An arginine near the start of a helix marked one edge of the binding site on phosphocarrier protein HPr from Mucor, offering a positive charge beside a patch of valine, proline and methionine side chains. A 94-residue minibinder was modelled against this surface and mutated by a script. All structures described here were computed, and every change in binding is a model's judgement of the interface, not a measurement.

Target sequence: MLSQEVAITTPNGFKVRPVTKFIKTARSLKSDITLSCNGKTADSKSPSNLMALALTNGDVVTISVNGSDEEKNLKTMVELMKKLGGQ

Starting binder sequence: SKKIEKALKRLVEFIESMGVSPEEDIEEAKKKVRKRLRSGVLSKKDMDRLTELLDDLVDKLAKAGAKNLSKKLKRLISMALFLVMVAEDVAAEN

The binder met the target with its third and fourth helices. Each variant was made from the running best, initially the starting design, and compared with it.

## Variant 1: L81N and M85I

Both mutations lay in the binder's helix 4. Leu81 had nestled among the target's Val16, Val19, Thr20, Pro47 and Met51, while Met85 had rested on target Thr20 and Ile23. Predicted binding was greatly reduced, and the complex could not be modelled with confidence. Burying a polar asparagine in a largely nonpolar patch was a plausible cause, although this variant could not separate the two mutations.

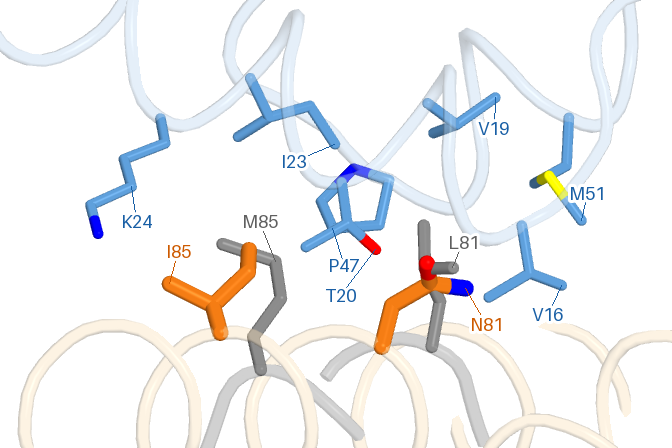
L81N and M85I near target Val16, Thr20, Ile23, Pro47 and Met51, with old side chains in gray, new ones in orange and target residues in blue. Each close-up shows one of several predicted models, with close polar atoms joined by dashes; the discussion ignores those that don't recur across predictions.

## Variant 2: K74Q

Binder Lys74, in helix 4, had lain against target Ala52. With glutamine in its place, predicted binding was essentially unchanged. The new side chain touched target Ser48 instead. The lysine had formed no salt bridge with the target, which may explain why its charge was dispensable.

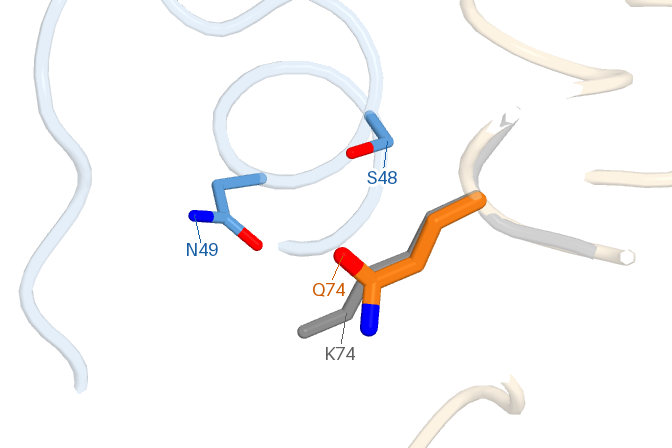
K74Q near target Ser48 and Asn49, with the old binder laid onto the new pose.

## Variant 3: M85I

Here binder Met85, the neighbour of target Thr20 and Ile23, was replaced on its own. The mutation was predicted to be tolerated. Isoleucine kept those contacts and also reached target Lys24, so a branched hydrophobic side chain apparently served as well as a flexible one. This pointed to L81N as the likelier source of trouble in variant 1.

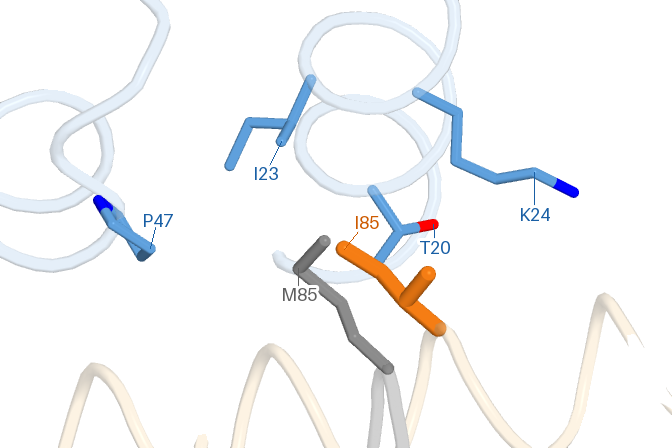
M85I beside target Thr20, Ile23, Lys24 and Pro47.

## Variant 4: L54A and E88Y

Binder Leu54, in helix 3, had covered target Val16. Glu88, in helix 4, had formed salt bridges with target Arg17 and Lys24 and a hydrogen bond with Thr20. The variant came out far behind in the prediction, with no reliable placement on the target. Alanine would leave Val16 less covered and tyrosine could not form the salt bridges, but the share of each was unknown.

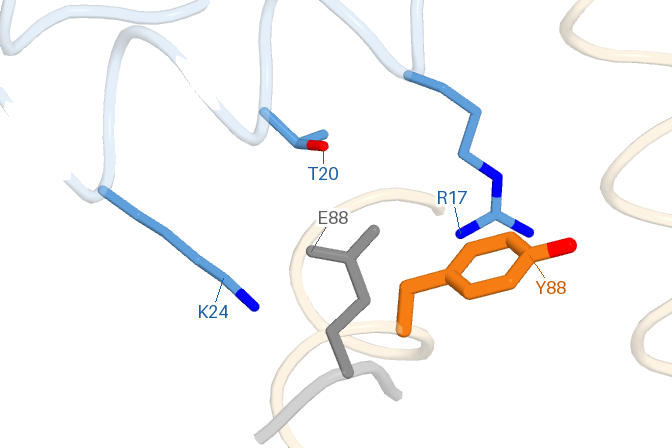
E88Y near target Arg17, Thr20 and Lys24, with the variant laid onto the earlier design's pose.

## Variant 5: L81W and E88W

Tryptophans replaced binder Leu81, in the nonpolar patch around target Val16 and Met51, and Glu88, the partner of target Arg17 and Lys24. The variant came out about level in the prediction. Trp81 still touched target Val16, Val19, Pro47 and Met51, and hydrogen-bonded to Thr20. Trp88 lay along target Arg17, Thr20, Lys21 and Lys24, while binder Asp55 lost contact with target Lys15. Broad packing may have compensated for the missing salt bridges, and their being replaceable cast more suspicion on L54A in variant 4.

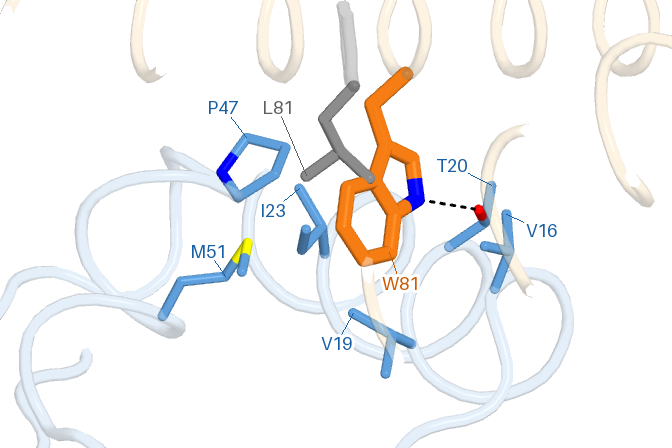
L81W among target Val16, Val19, Thr20, Ile23, Pro47 and Met51.

## Variant 6: V58I and E88D

Binder Val58, in helix 3, had touched target Met51, and Glu88 had engaged target Arg17, Thr20 and Lys24. These conservative mutations left predicted binding about the same. Ile58 stayed on Met51, while the shorter Asp88 kept only the salt bridge with Arg17. The glutamate's full reach did not seem necessary.

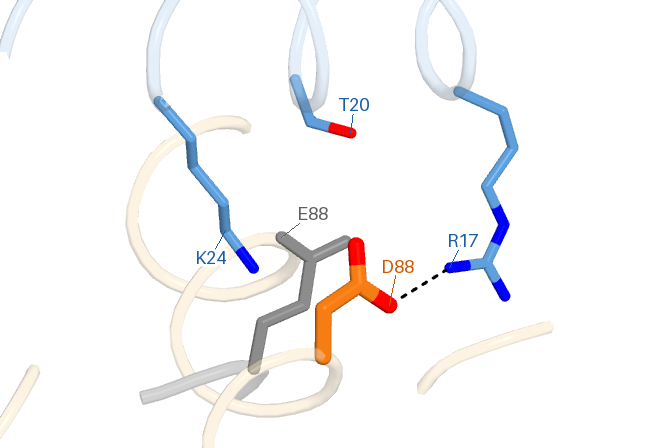
E88D near target Arg17, Thr20 and Lys24.

## Variant 7: D59E and M85I

Binder Asp59, in helix 3, had made no lasting contact with the target, whereas Met85 had met target Thr20 and Ile23. The pair was predicted to be tolerated. Glu59 likewise found no steady partner, and Ile85 touched only Thr20. Binder Ile77 parted from target Met51, and binder Glu88 lost its salt bridge with target Lys24, suggesting some slack in these contacts.

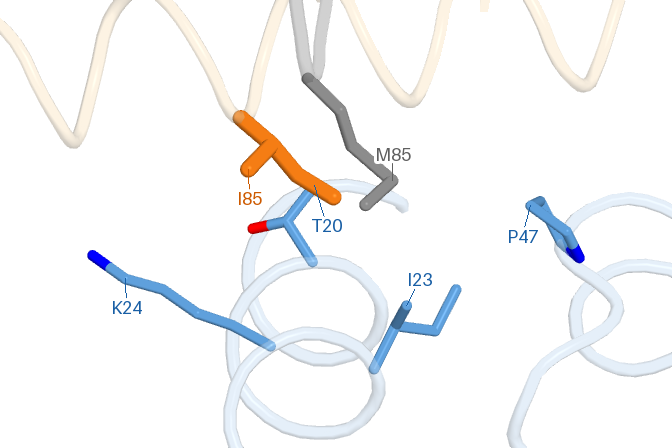
M85I, from the variant with D59E, near target Thr20, Ile23, Lys24 and Pro47.

## Variant 8: S78T

Binder Ser78, in helix 4, had sat against target Ser48. Adding a methyl group made no clear difference to predicted binding. Thr78 packed against target Pro47 and hydrogen-bonded to Ser48, but binder Leu81 drew away from target Val16. The gains and the loss may have cancelled.

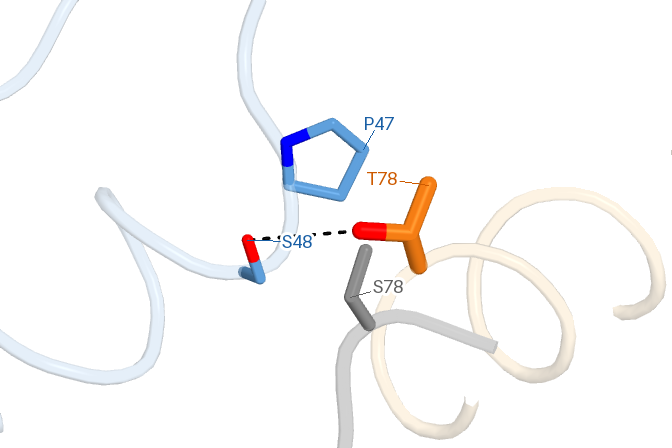
S78T beside target Pro47 and Ser48.

## Variant 9: D55W and S78N

Binder Asp55, in helix 3, had touched target Lys15 and Val16 and accepted a hydrogen bond from the Val16 backbone. Ser78 had faced target Ser48. The combination was predicted to be severely damaging, and no trustworthy pose emerged. Tryptophan could not accept that hydrogen bond and may have been too bulky, though asparagine at position 78 may also have contributed.

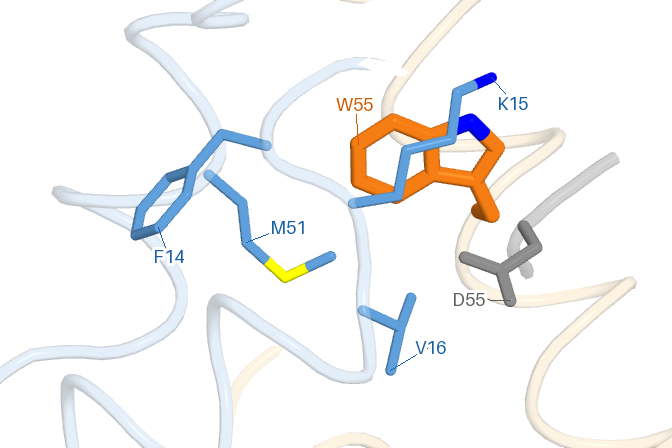
D55W near target Phe14, Lys15, Val16 and Met51.

## Variant 10: F82Q and E88D

Binder Phe82, in helix 4, had leaned on target Pro47, and Glu88 had bridged target Arg17 and Lys24. Predicted binding was effectively unchanged. Gln82 still touched Pro47, and this time Asp88 held both salt bridges. Binder Val58 gained contact with target Phe14, while binder Asp55 lost target Lys15. Position 82 appeared not to require an aromatic ring.

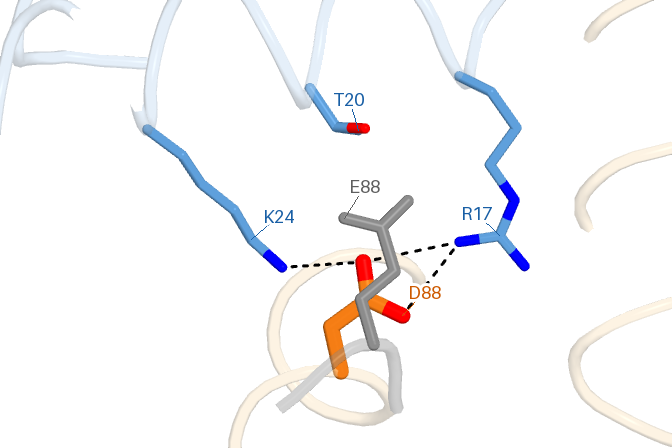
E88D, from the variant with F82Q, near target Arg17, Thr20 and Lys24.

## Variant 11: D48E and E88P

Binder Asp48, in helix 3, and Glu88 had each formed a salt bridge with target Arg17, and Glu88 had also bonded to target Thr20 and Lys24. This variant was a poorer predicted binder. Glu48 kept its charge but made no consistent target contact, and Pro88 only grazed Lys24. Arg17 thus lost both acidic partners without gaining the packing that tryptophan had supplied, a likely reason for the decline. Proline may also have disturbed the helix.

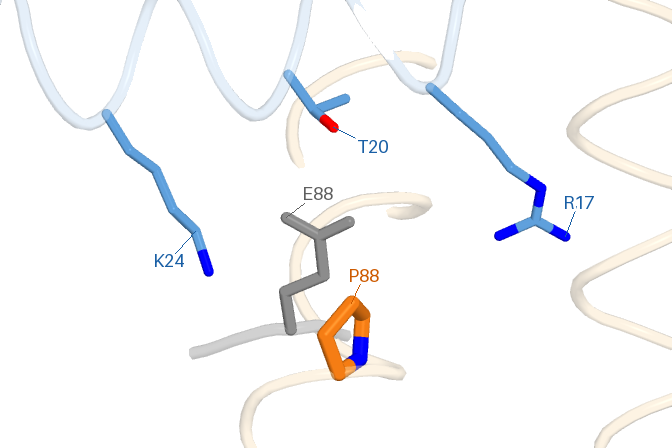
E88P near target Arg17, Thr20 and Lys24.

## Variant 12: L69V and S78F

Binder Leu69, in a loop, had only brushed target Ala52, and Ser78 had lain next to target Ser48. Predicted binding was reduced, and the binder's position on the target became uncertain. A phenyl ring may have crowded a spot that had accommodated serine and threonine, but an effect of L69V could not be excluded.

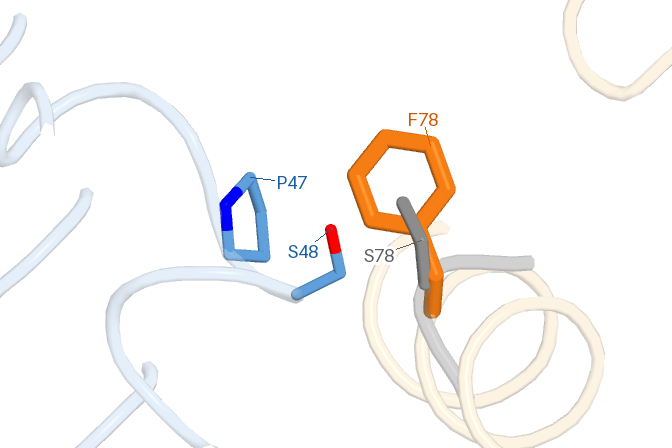
S78F near target Pro47 and Ser48.

## Variant 13: V58R and S78T

Binder Val58 had rested on target Met51, and Ser78 on target Ser48. The variant was a better predicted binder and became the running best. Arg58 packed against target Met51 and Ala54 and hydrogen-bonded to the backbone of target Phe14 and Leu55. Thr78 touched target Pro47, while binder Leu81 lost contact with target Val16, Val19 and Thr20.

Since S78T alone had been neutral, the arginine probably supplied the gain. Its long stem could preserve nonpolar packing while its tip reached backbone carbonyls in the target's loops, which valine and isoleucine could not do.

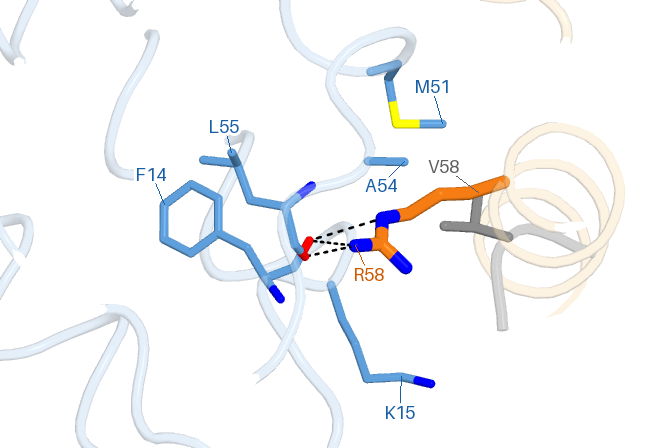
V58R among target Phe14, Lys15, Met51, Ala54 and Leu55.

## Variant 14: D48N and D55S

These mutations removed acidic groups from the binder's helix 3. Asp48 had paired with target Arg17, and Asp55 had touched target Lys15 and bonded to the backbone of Val16. The variant came out behind the new running best in the prediction. Asn48 made just a hydrogen bond with Arg17, and Ser55 scarcely reached Lys15 and Val16. Binder Thr51 also lost its hydrogen bond to Arg17, although binder Leu81 regained target Val19. Weaker attraction to this basic stretch and the lost backbone bond were both plausible causes.

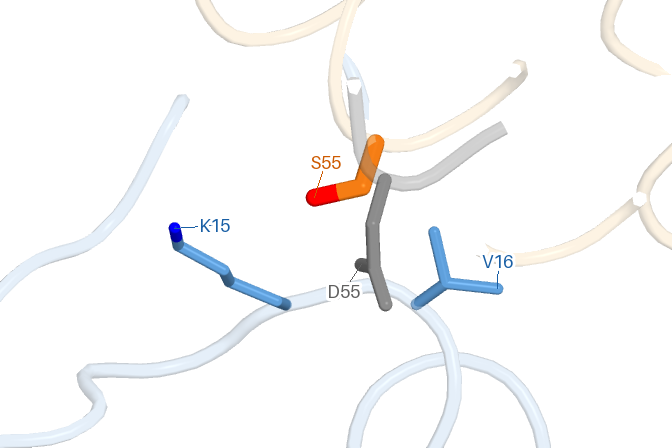
D55S near target Lys15 and Val16.

## Variant 15: T51V

Binder Thr51, in helix 3, had packed against target Val16 and Arg17 and hydrogen-bonded to the arginine. Exchanging its hydroxyl for a methyl group was predicted to be advantageous, and the variant became the running best. Val51 touched the same residues without the hydrogen bond. A fully nonpolar side chain probably suited Val16 and the stem of Arg17 better, since a partly buried hydroxyl must give up its bonds to water.

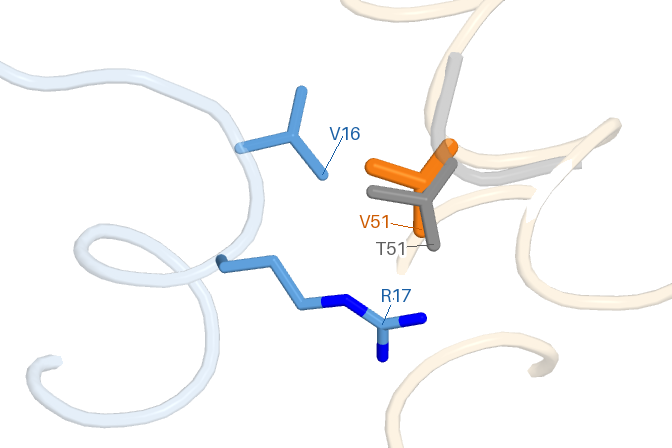
T51V against target Val16 and Arg17.

## Variant 16: L73Q and F82E

Both positions lay in the binder's helix 4. Leu73 had made no steady target contact, while Phe82 in the running best had touched target Arg27 and Pro47. Predicted binding was greatly improved, and the variant became the running best. Glu82 formed a salt bridge with Arg27, Gln73 stayed clear of the target, and binder Glu88 lost a salt bridge with target Lys21. The new charge pair was the likeliest explanation, consistent with the lack of gain from uncharged glutamine in variant 10. However, neither mutation was tested alone, and L73Q may have acted indirectly.

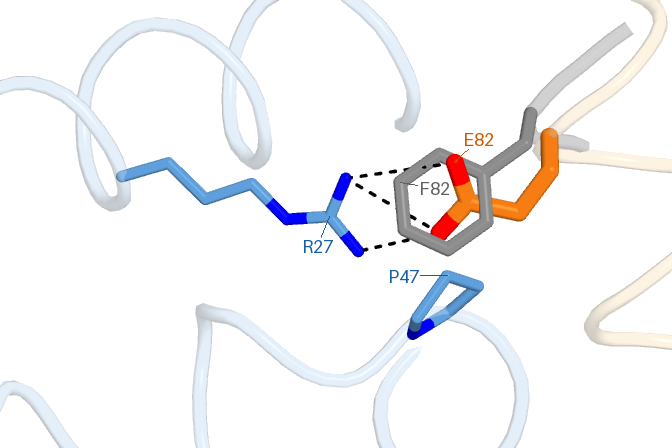
F82E near target Arg27 and Pro47.

## The resulting design

The best design overall carried T51V, V58R, L73Q, S78T and F82E. It was a far better predicted binder than the starting design, and its interface was modelled with confidence.

Final binder sequence: SKKIEKALKRLVEFIESMGVSPEEDIEEAKKKVRKRLRSGVLSKKDMDRLVELLDDLRDKLAKAGAKNLSKKQKRLITMALELVMVAEDVAAEN

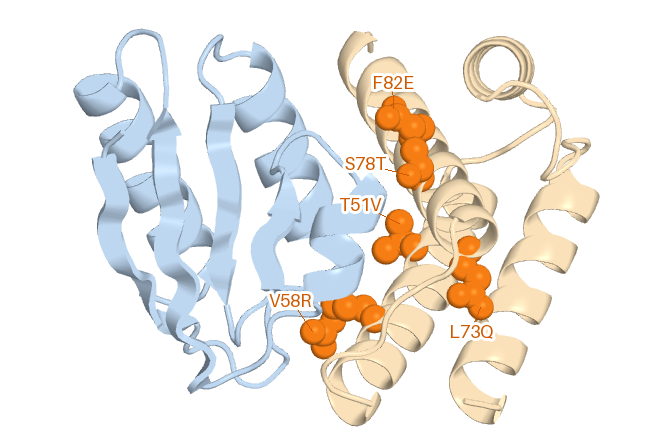
The whole final complex, with the target in pale blue, the binder in pale orange and side chains that differ from the start as orange spheres.

The predictions favored a nonpolar core bordered by acidic residues. In that core, binder Val51 and Leu54 covered target Val16, binder Leu57, Ile77 and Leu81 met target Met51, and methionine or isoleucine at binder position 85 lay on target Thr20. A small residue at position 78, serine or threonine, suited target Pro47 and Ser48. Around the core, binder Asp48 paired with target Arg17, Asp55 with Lys15 and the Val16 backbone, Glu82 with Arg27, Glu88 with Arg17 and Lys24, and Asp89 with Lys24. The favored positive charge was binder Arg58, which in the final model bonded to the backbone of target Asn12 and Leu55.

The predictions argued against a small polar residue at binder position 81, alanine at 54, a bulky ring at 78, proline at 88, and replacing the aspartates at 48 and 55. Each of these warnings came from paired mutations, so they were less certain than the isolated preference for valine over threonine at position 51.